Designing a nanobody against acylphosphatase

This site on acylphosphatase poses a problem of mixed chemistry. A loop and a neighbouring helix present nonpolar side chains among charged ones, so a binder has to cover the greasy surfaces while leaving the charges either solvated or paired.

Target sequence: MNTYKLIVTGRVQKVGYRRFVIEMAETLGYRGYVKNTTDGNVEVVINASYEEDLEFFISKLYDGSMFSHVEDVTCQKIDSCIFRSFEKRS

Starting nanobody (VHH) sequence: QVQLVESGGGLVQPGGSLRLSCAASGFEELPVDVLELGWFRQAPGQGLEAVAAINLLFDFSYYADSVKGRFTISRDNSKNTLYLQMNSLRAEDTAVYYCAADVRGRYRPRSRVLYWGQGTLVTVSS

Computed backbone of the complex, before any changes:
């Protein structure tokens, strides 16, 4: 089980984007968290065992909400932290 | 041919209610997925403002802060119709209301296109 930090850039704050990520992650069974960053981006951290699951999750991050526009998603593997649920963090 | 046709606009007094409808058609003829349906509005001399949307894949709704608790978005899947129930209307709700559909190519998941209706005017005035 690996832990990945994803940074979503674009028009992604105050447009329902975190709500979209939470609902998508809960429905699809992903665990981790989502939060706004101070520089106007969205940070998403997830657990994934397989590269296919990570790639699928990233593809869904690009869908977003009707009011949002995703320009890019960067991905970094980070030190392992196992989550039991998917949470909104401030 | 893709169409979004709004109806239900009109003149209403402050504190009153209206229900807007949007009939959607023609999407089945295209290789696309409809991701969300929603409402935008534009008041005279103002930019376009997001109002409310429904995500069709995950079945959740969300609202602009200015309308939370007063407006309810809903849909009837059997008739491909989107609704906006507007209660406790205020003068600042006066705008042209547009139905929109957010779609992507079925085989191009990063291509997104918004389709728009013609708009329906809502006037809230004494």
């Amino acid at each position: 089980m690996n832990t990945y930090k994803l940074i979503v850039t674009g028009r992604v704050q105050k447009v329902g984007y975190r709500r979209f990520v939470i609902e998508m992650a809960e429905t699809l069974g992903y665990r981790g968290y989502v939060k706004n960053t101070t520089d106007g981006n969205v940070e998403v951290v997830i657990n994934a065992s397989y590269e296919e699951d990570l790639e699928f999750f990233i593809s869904k991050l690009y869908d977003g909400s009707m009011f949002s526009h995703v320009e890019d998603v960067t991905c970094q593997k980070i030190d392992s932290c196992i989550f039991r649920s998917f949470e909104k963090r401030s | 041919q893709v169409q979004l046709v709004e109806s239900g606009g009109g003149l209403v007094q402050p504190g009153g209610s209206l229900r807007l409808s949007c009939a959607a058609s023609g999407f089945e003829e295209l290789p696309v997925d409809v991701l969300e349906l929603g409402w935008f509005r534009q008041a005279p001399g103002q930019g376009l403002e997001a109002v409310a949307a429904i995500n069709l894949l995950f079945d959740f709704s969300y609202y602009a802060d200015s309308v939370k608790g007063r407006f309810t978005i809903s849909r009837d899947n059997s008739k491909n119709t989107l609704y906006l129930q507007m209660n406790s209307l205020r003068a600042e709700d006066t705008a042209v209301y547009y139905c929109a559909a957010d779609v992507r190519g079925r085989y191009r998941p990063r291509s997104r296109v918004l389709y728009w209706g013609q708009g329906t005017l809502v006037t809230v005035s004494s």

Residues are numbered sequentially along each chain, not by an antibody scheme. At the start, the binder's framework and all three CDRs gather around target M66, while CDR2 also reaches target F67 and the helix bearing F20. Each mutant is compared with the parent, the best design so far. All structures and effects on binding here are computational predictions, not measurements.

1. With G38→A in place, the binder is predicted to underperform the parent. G38, in CDR1, only grazes target M66, whereas alanine rests against it. The added contact brings no benefit, perhaps because the methyl group takes up room that the methionine needs. Glycine stays.

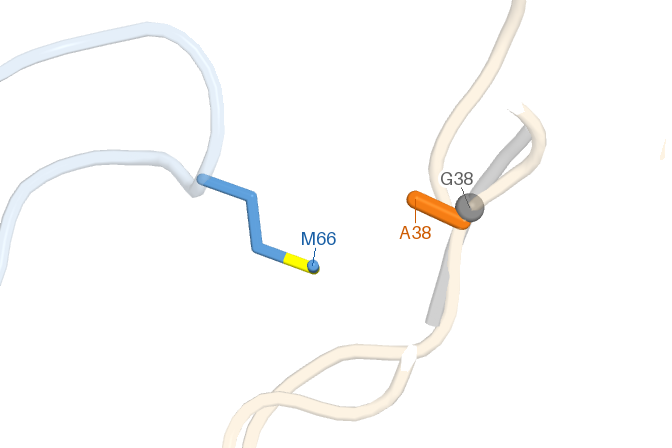
G38→A beside target M66, with the old residue in gray, the new one in orange and the target in blue. Here and below, any dashes link polar atoms that lie close in one sampled model; the text follows the consensus of the predictions, so the two can differ.

2. A53→D is worth a look, because it greatly impairs predicted binding. A53, in CDR2, lies against target M66 and F67, and with aspartate there the binder cannot be placed reliably. The likely cost is stripping water from a charge between two nonpolar side chains. The parent is kept.

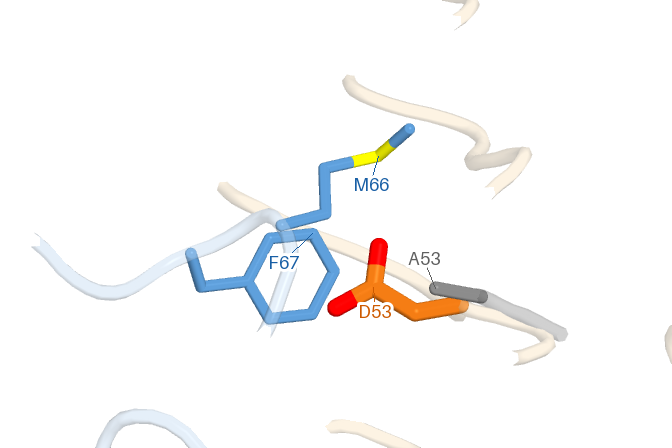
A53→D laid onto the parent's pose, with target M66 and F67.

3. For F58→Y, predicted affinity goes up. In CDR2, F58 covers F20, M24, T27 and L28 of the target helix. Tyrosine keeps the first three and trades L28 for E23, while binder F40 loses touch with target M66. A ring with a polar tip may suit this partly polar surface, although no new hydrogen bond appears. This mutant becomes the parent.

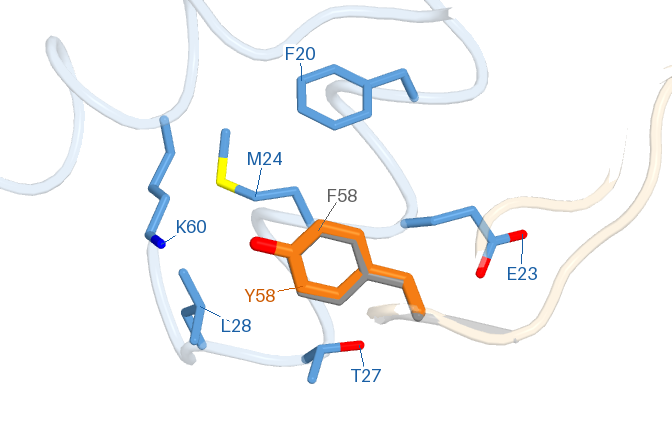
F58→Y with target F20, E23, M24, T27, L28 and K60.

4. F60→Q likely makes a far poorer binder than the parent. The ring of F60, in CDR2, lies against target R19, F20 and E23, but the mutant has no dependable pose. Flexible, polar glutamine probably cannot replace that broad, flat surface, and F60 is retained.

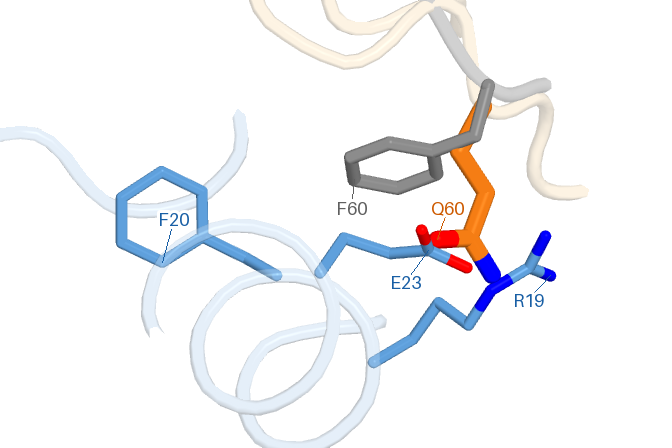
F60→Q laid onto the parent's pose, with target R19, F20 and E23.

5. With Y58→G in place, the binder is expected to fall short of the parent. Position 58 loses its hold on the helix and the pose shifts, parting binder F60 from target F20 and E23, and binder Y62 from target S65. Binder N55 gains a hydrogen bond to target E23, binder D59 a salt bridge to target R19, and binder F40 a contact with target M66. These apparently do not make up for the lost packing, so Y58 stays.

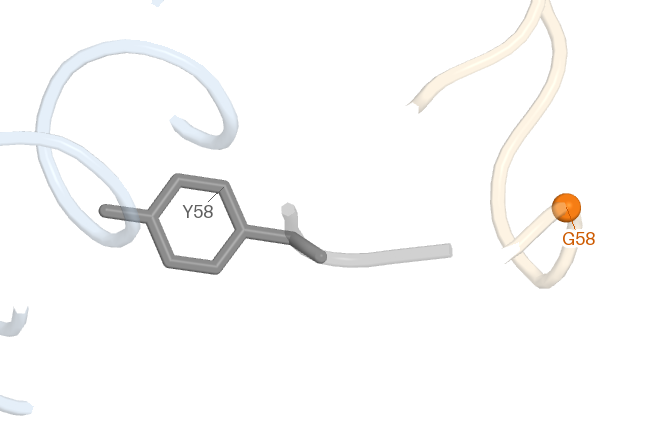
Y58→G with the parent laid onto the new pose and no target residue near enough to draw.

6. R110→G deserves a look, because it leaves predicted binding about the same. R110, in CDR3, touches and hydrogen-bonds to the target's Y62, while glycine makes no lasting contact. That interaction seems to add little overall. The parent is unchanged.

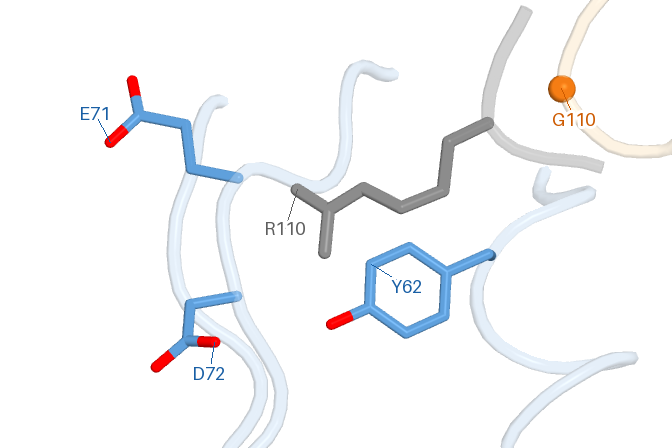
R110→G with target Y62, E71 and D72.

7. For G38→S, predicted affinity drops sharply. Glycine's light touch on target M66 gives way to a complex with no reliable arrangement. Serine adds polarity as well as bulk beside the methionine, which may be why it costs more than alanine. It is not carried forward.

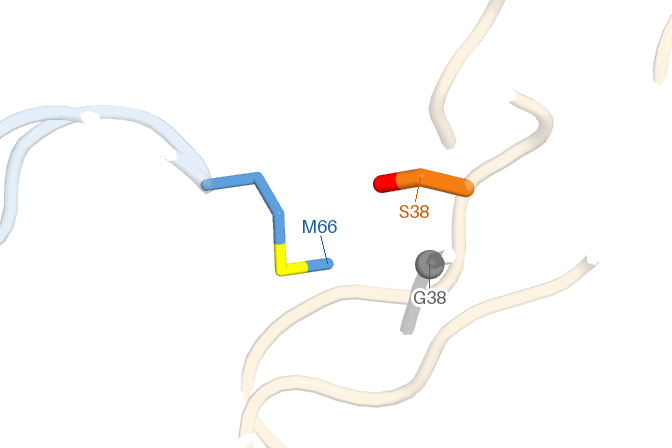
G38→S with target M66.

8. R110→H gives a binder that is likely on par with the parent. Histidine, like glycine, gives up both the packing and the hydrogen bond with target Y62. Two very different replacements thus suggest a tolerant position. R110 remains.

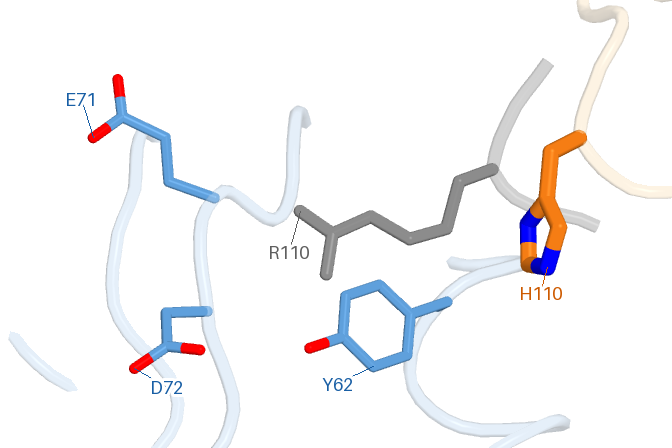
R110→H with target Y62, E71 and D72.

9. With R112→P in place, the binder is predicted to underperform the parent. R112, in CDR3, hydrogen-bonds to the backbone of target D63. Proline finds no steady partner, although binder F40 regains target M66. The lost bond may explain the result, as may proline's constraint on the loop. R112 is kept.

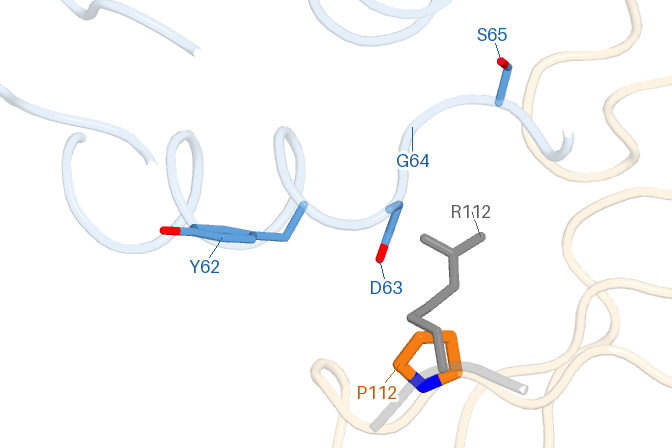
R112→P with target Y62, D63, G64 and S65.

10. A100→D merits a look, because it severely weakens computed binding. A100, in CDR3, just brushes target M66 in the parent, and the mutant settles into no trustworthy pose. As at position 53, a carboxylate is probably being forced into nonpolar surroundings. Alanine stays.

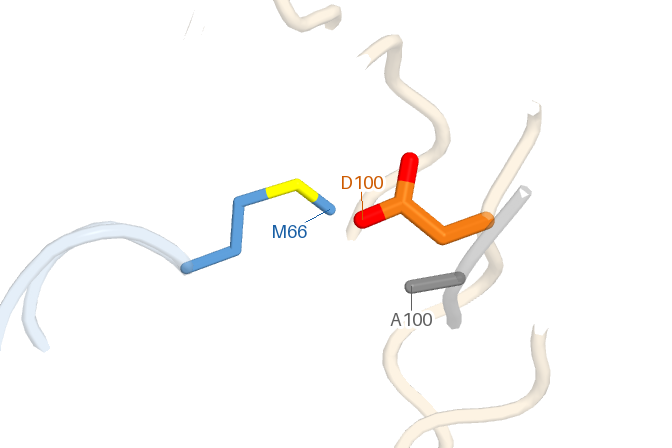
A100→D with target M66.

11. For Y58→K, predicted affinity falls steeply. Tyrosine spans target F20, E23, M24 and T27, whereas the lysine mutant cannot be positioned with confidence. Lysine could in principle pair with E23, but the ring's packing appears to matter more. The parent stands.

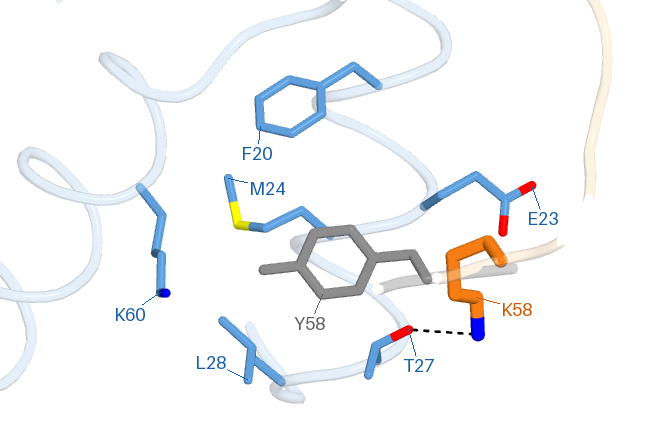
Y58→K with target F20, E23, M24, T27, L28 and K60.

12. G38→D likely makes a much poorer binder than the parent. A charged side chain replaces the glycine that skims target M66, and no convincing pose emerges. Alanine, serine and aspartate together suggest a tight space that also disfavors polar groups. G38 is retained.

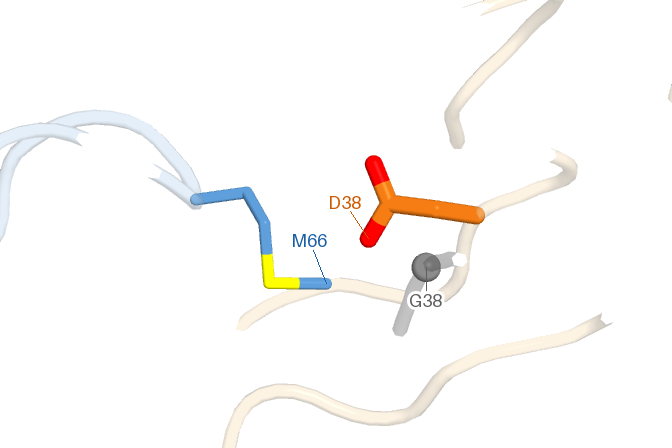
G38→D with target M66.

13. With Y58→W in place, the binder is predicted to trail the parent by a wide margin. Tryptophan touches the same helix residues and adds a hydrogen bond to target T27. Target M66 also gains packing from binder F40 and a hydrogen bond to its backbone from binder R112. These contacts do not explain the loss. Tyrosine stays.

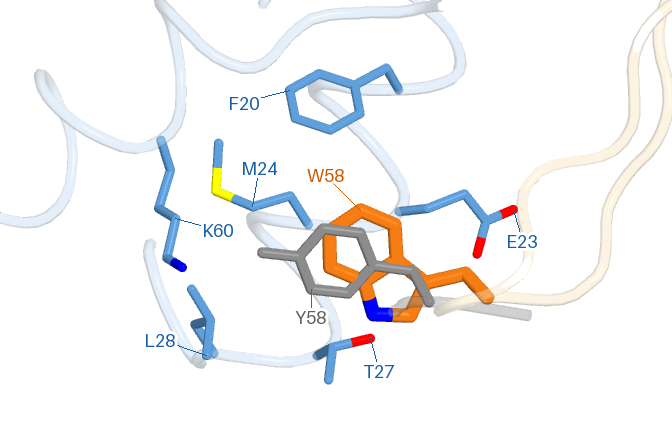
Y58→W with target F20, E23, M24, T27, L28 and K60.

14. Y58→V is worth a look, because it greatly impairs modelled binding. Valine still touches target E23 and T27 but no longer F20 or M24, and binder Y62 loses target G16. A short, branched side chain seems unable to reach the most nonpolar part of this surface, though that alone does not explain why it fares worse than glycine. The parent is kept.

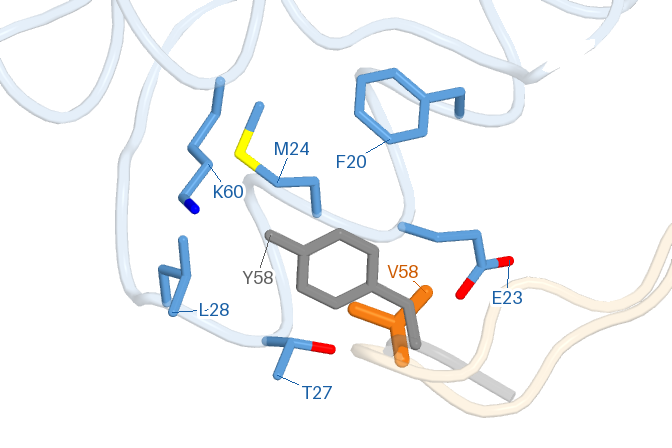
Y58→V with target F20, E23, M24, T27, L28 and K60.

15. For E36→D, predicted affinity rises. E36, in CDR1, lies against target S65 and M66 and hydrogen-bonds to the M66 backbone. Aspartate keeps only the packing against M66, and binder F40 recovers its own contact with that residue. The charge is unchanged, so the shorter side chain may simply fit better, but the contacts leave the cause uncertain. This mutant becomes the parent.

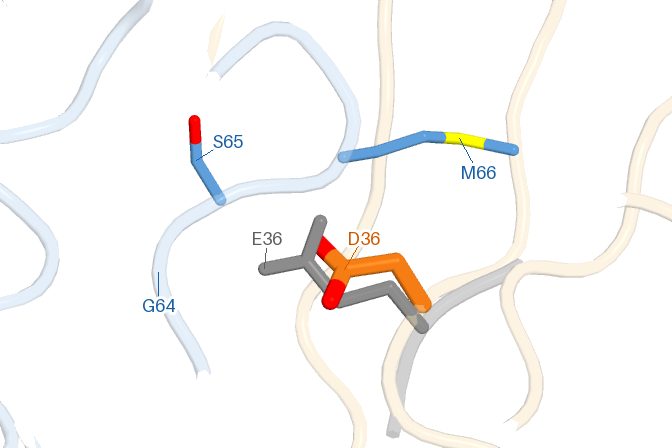
E36→D with target G64, S65 and M66.

16. A53→M gives a binder that is likely on par with the parent. Methionine keeps alanine's contacts with target M66 and F67 and adds S65. Binder Y62 trades target S65 for V15 and loses its hydrogen bond to the M66 backbone, while binder D36 gains one and binder F40 parts from M66. The gains and losses may cancel, and the contrast with aspartate suggests that this position accepts bulk more readily than negative charge. A53 remains.

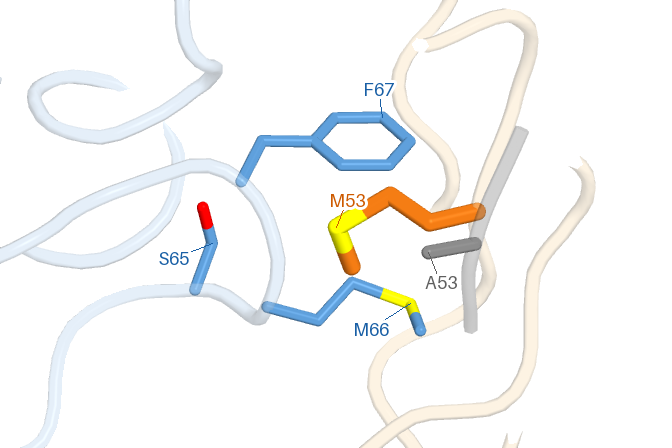
A53→M with target S65, M66 and F67.

17. With D102→L in place, the binder is predicted to outperform the parent. Both side chains at this CDR3 position rest against target M66, but leucine offers it hydrocarbon in place of a carboxylate, probably a better match. Removing a negative charge near target D63 may also help, and binder R104 and R112 now both pack against that residue. The replacement is carried forward.

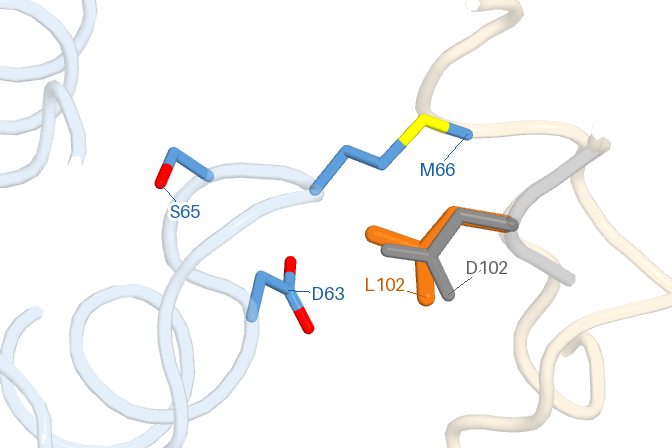
D102→L with target D63, S65 and M66.

The best design overall is E36→D/F58→Y/D102→L. It is predicted to bind far better than the starting nanobody, and its interface is modelled with confidence.

Final sequence: QVQLVESGGGLVQPGGSLRLSCAASGFEELPVDVLDLGWFRQAPGQGLEAVAAINLLYDFSYYADSVKGRFTISRDNSKNTLYLQMNSLRAEDTAVYYCAALVRGRYRPRSRVLYWGQGTLVTVSS

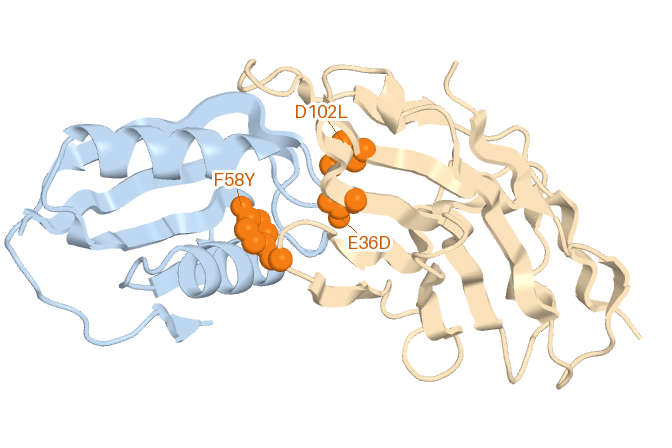
The final complex, with the target in pale blue, the binder in pale orange and the side chains that differ from the start as orange spheres.

The predictions favor a close, largely nonpolar enclosure for target M66 and F67, built from binder F40, A50, A53, Y62, A100, L102 and L114. Of the residues tried around it, glycine does best at 38 and leucine beats aspartate at 102, while 53 accepts alanine or methionine. Aspartate is best avoided at 38, 53 and 100, yet it is preferred to glutamate at 36.

Against the target helix, the predictions favor aromatic rings at binder positions 58 and 60. Tyrosine leads at 58, ahead of phenylalanine, tryptophan and every non-aromatic residue tried, and phenylalanine far surpasses glutamine at 60. Target D63 is met by a salt bridge from binder R104 and a hydrogen bond to its backbone from binder R112, where proline is disfavored. Binder position 110 appears free to vary. Extra contacts alone are a poor guide, since predicted binding seems to depend more on matching the size and polarity of each side chain to its place.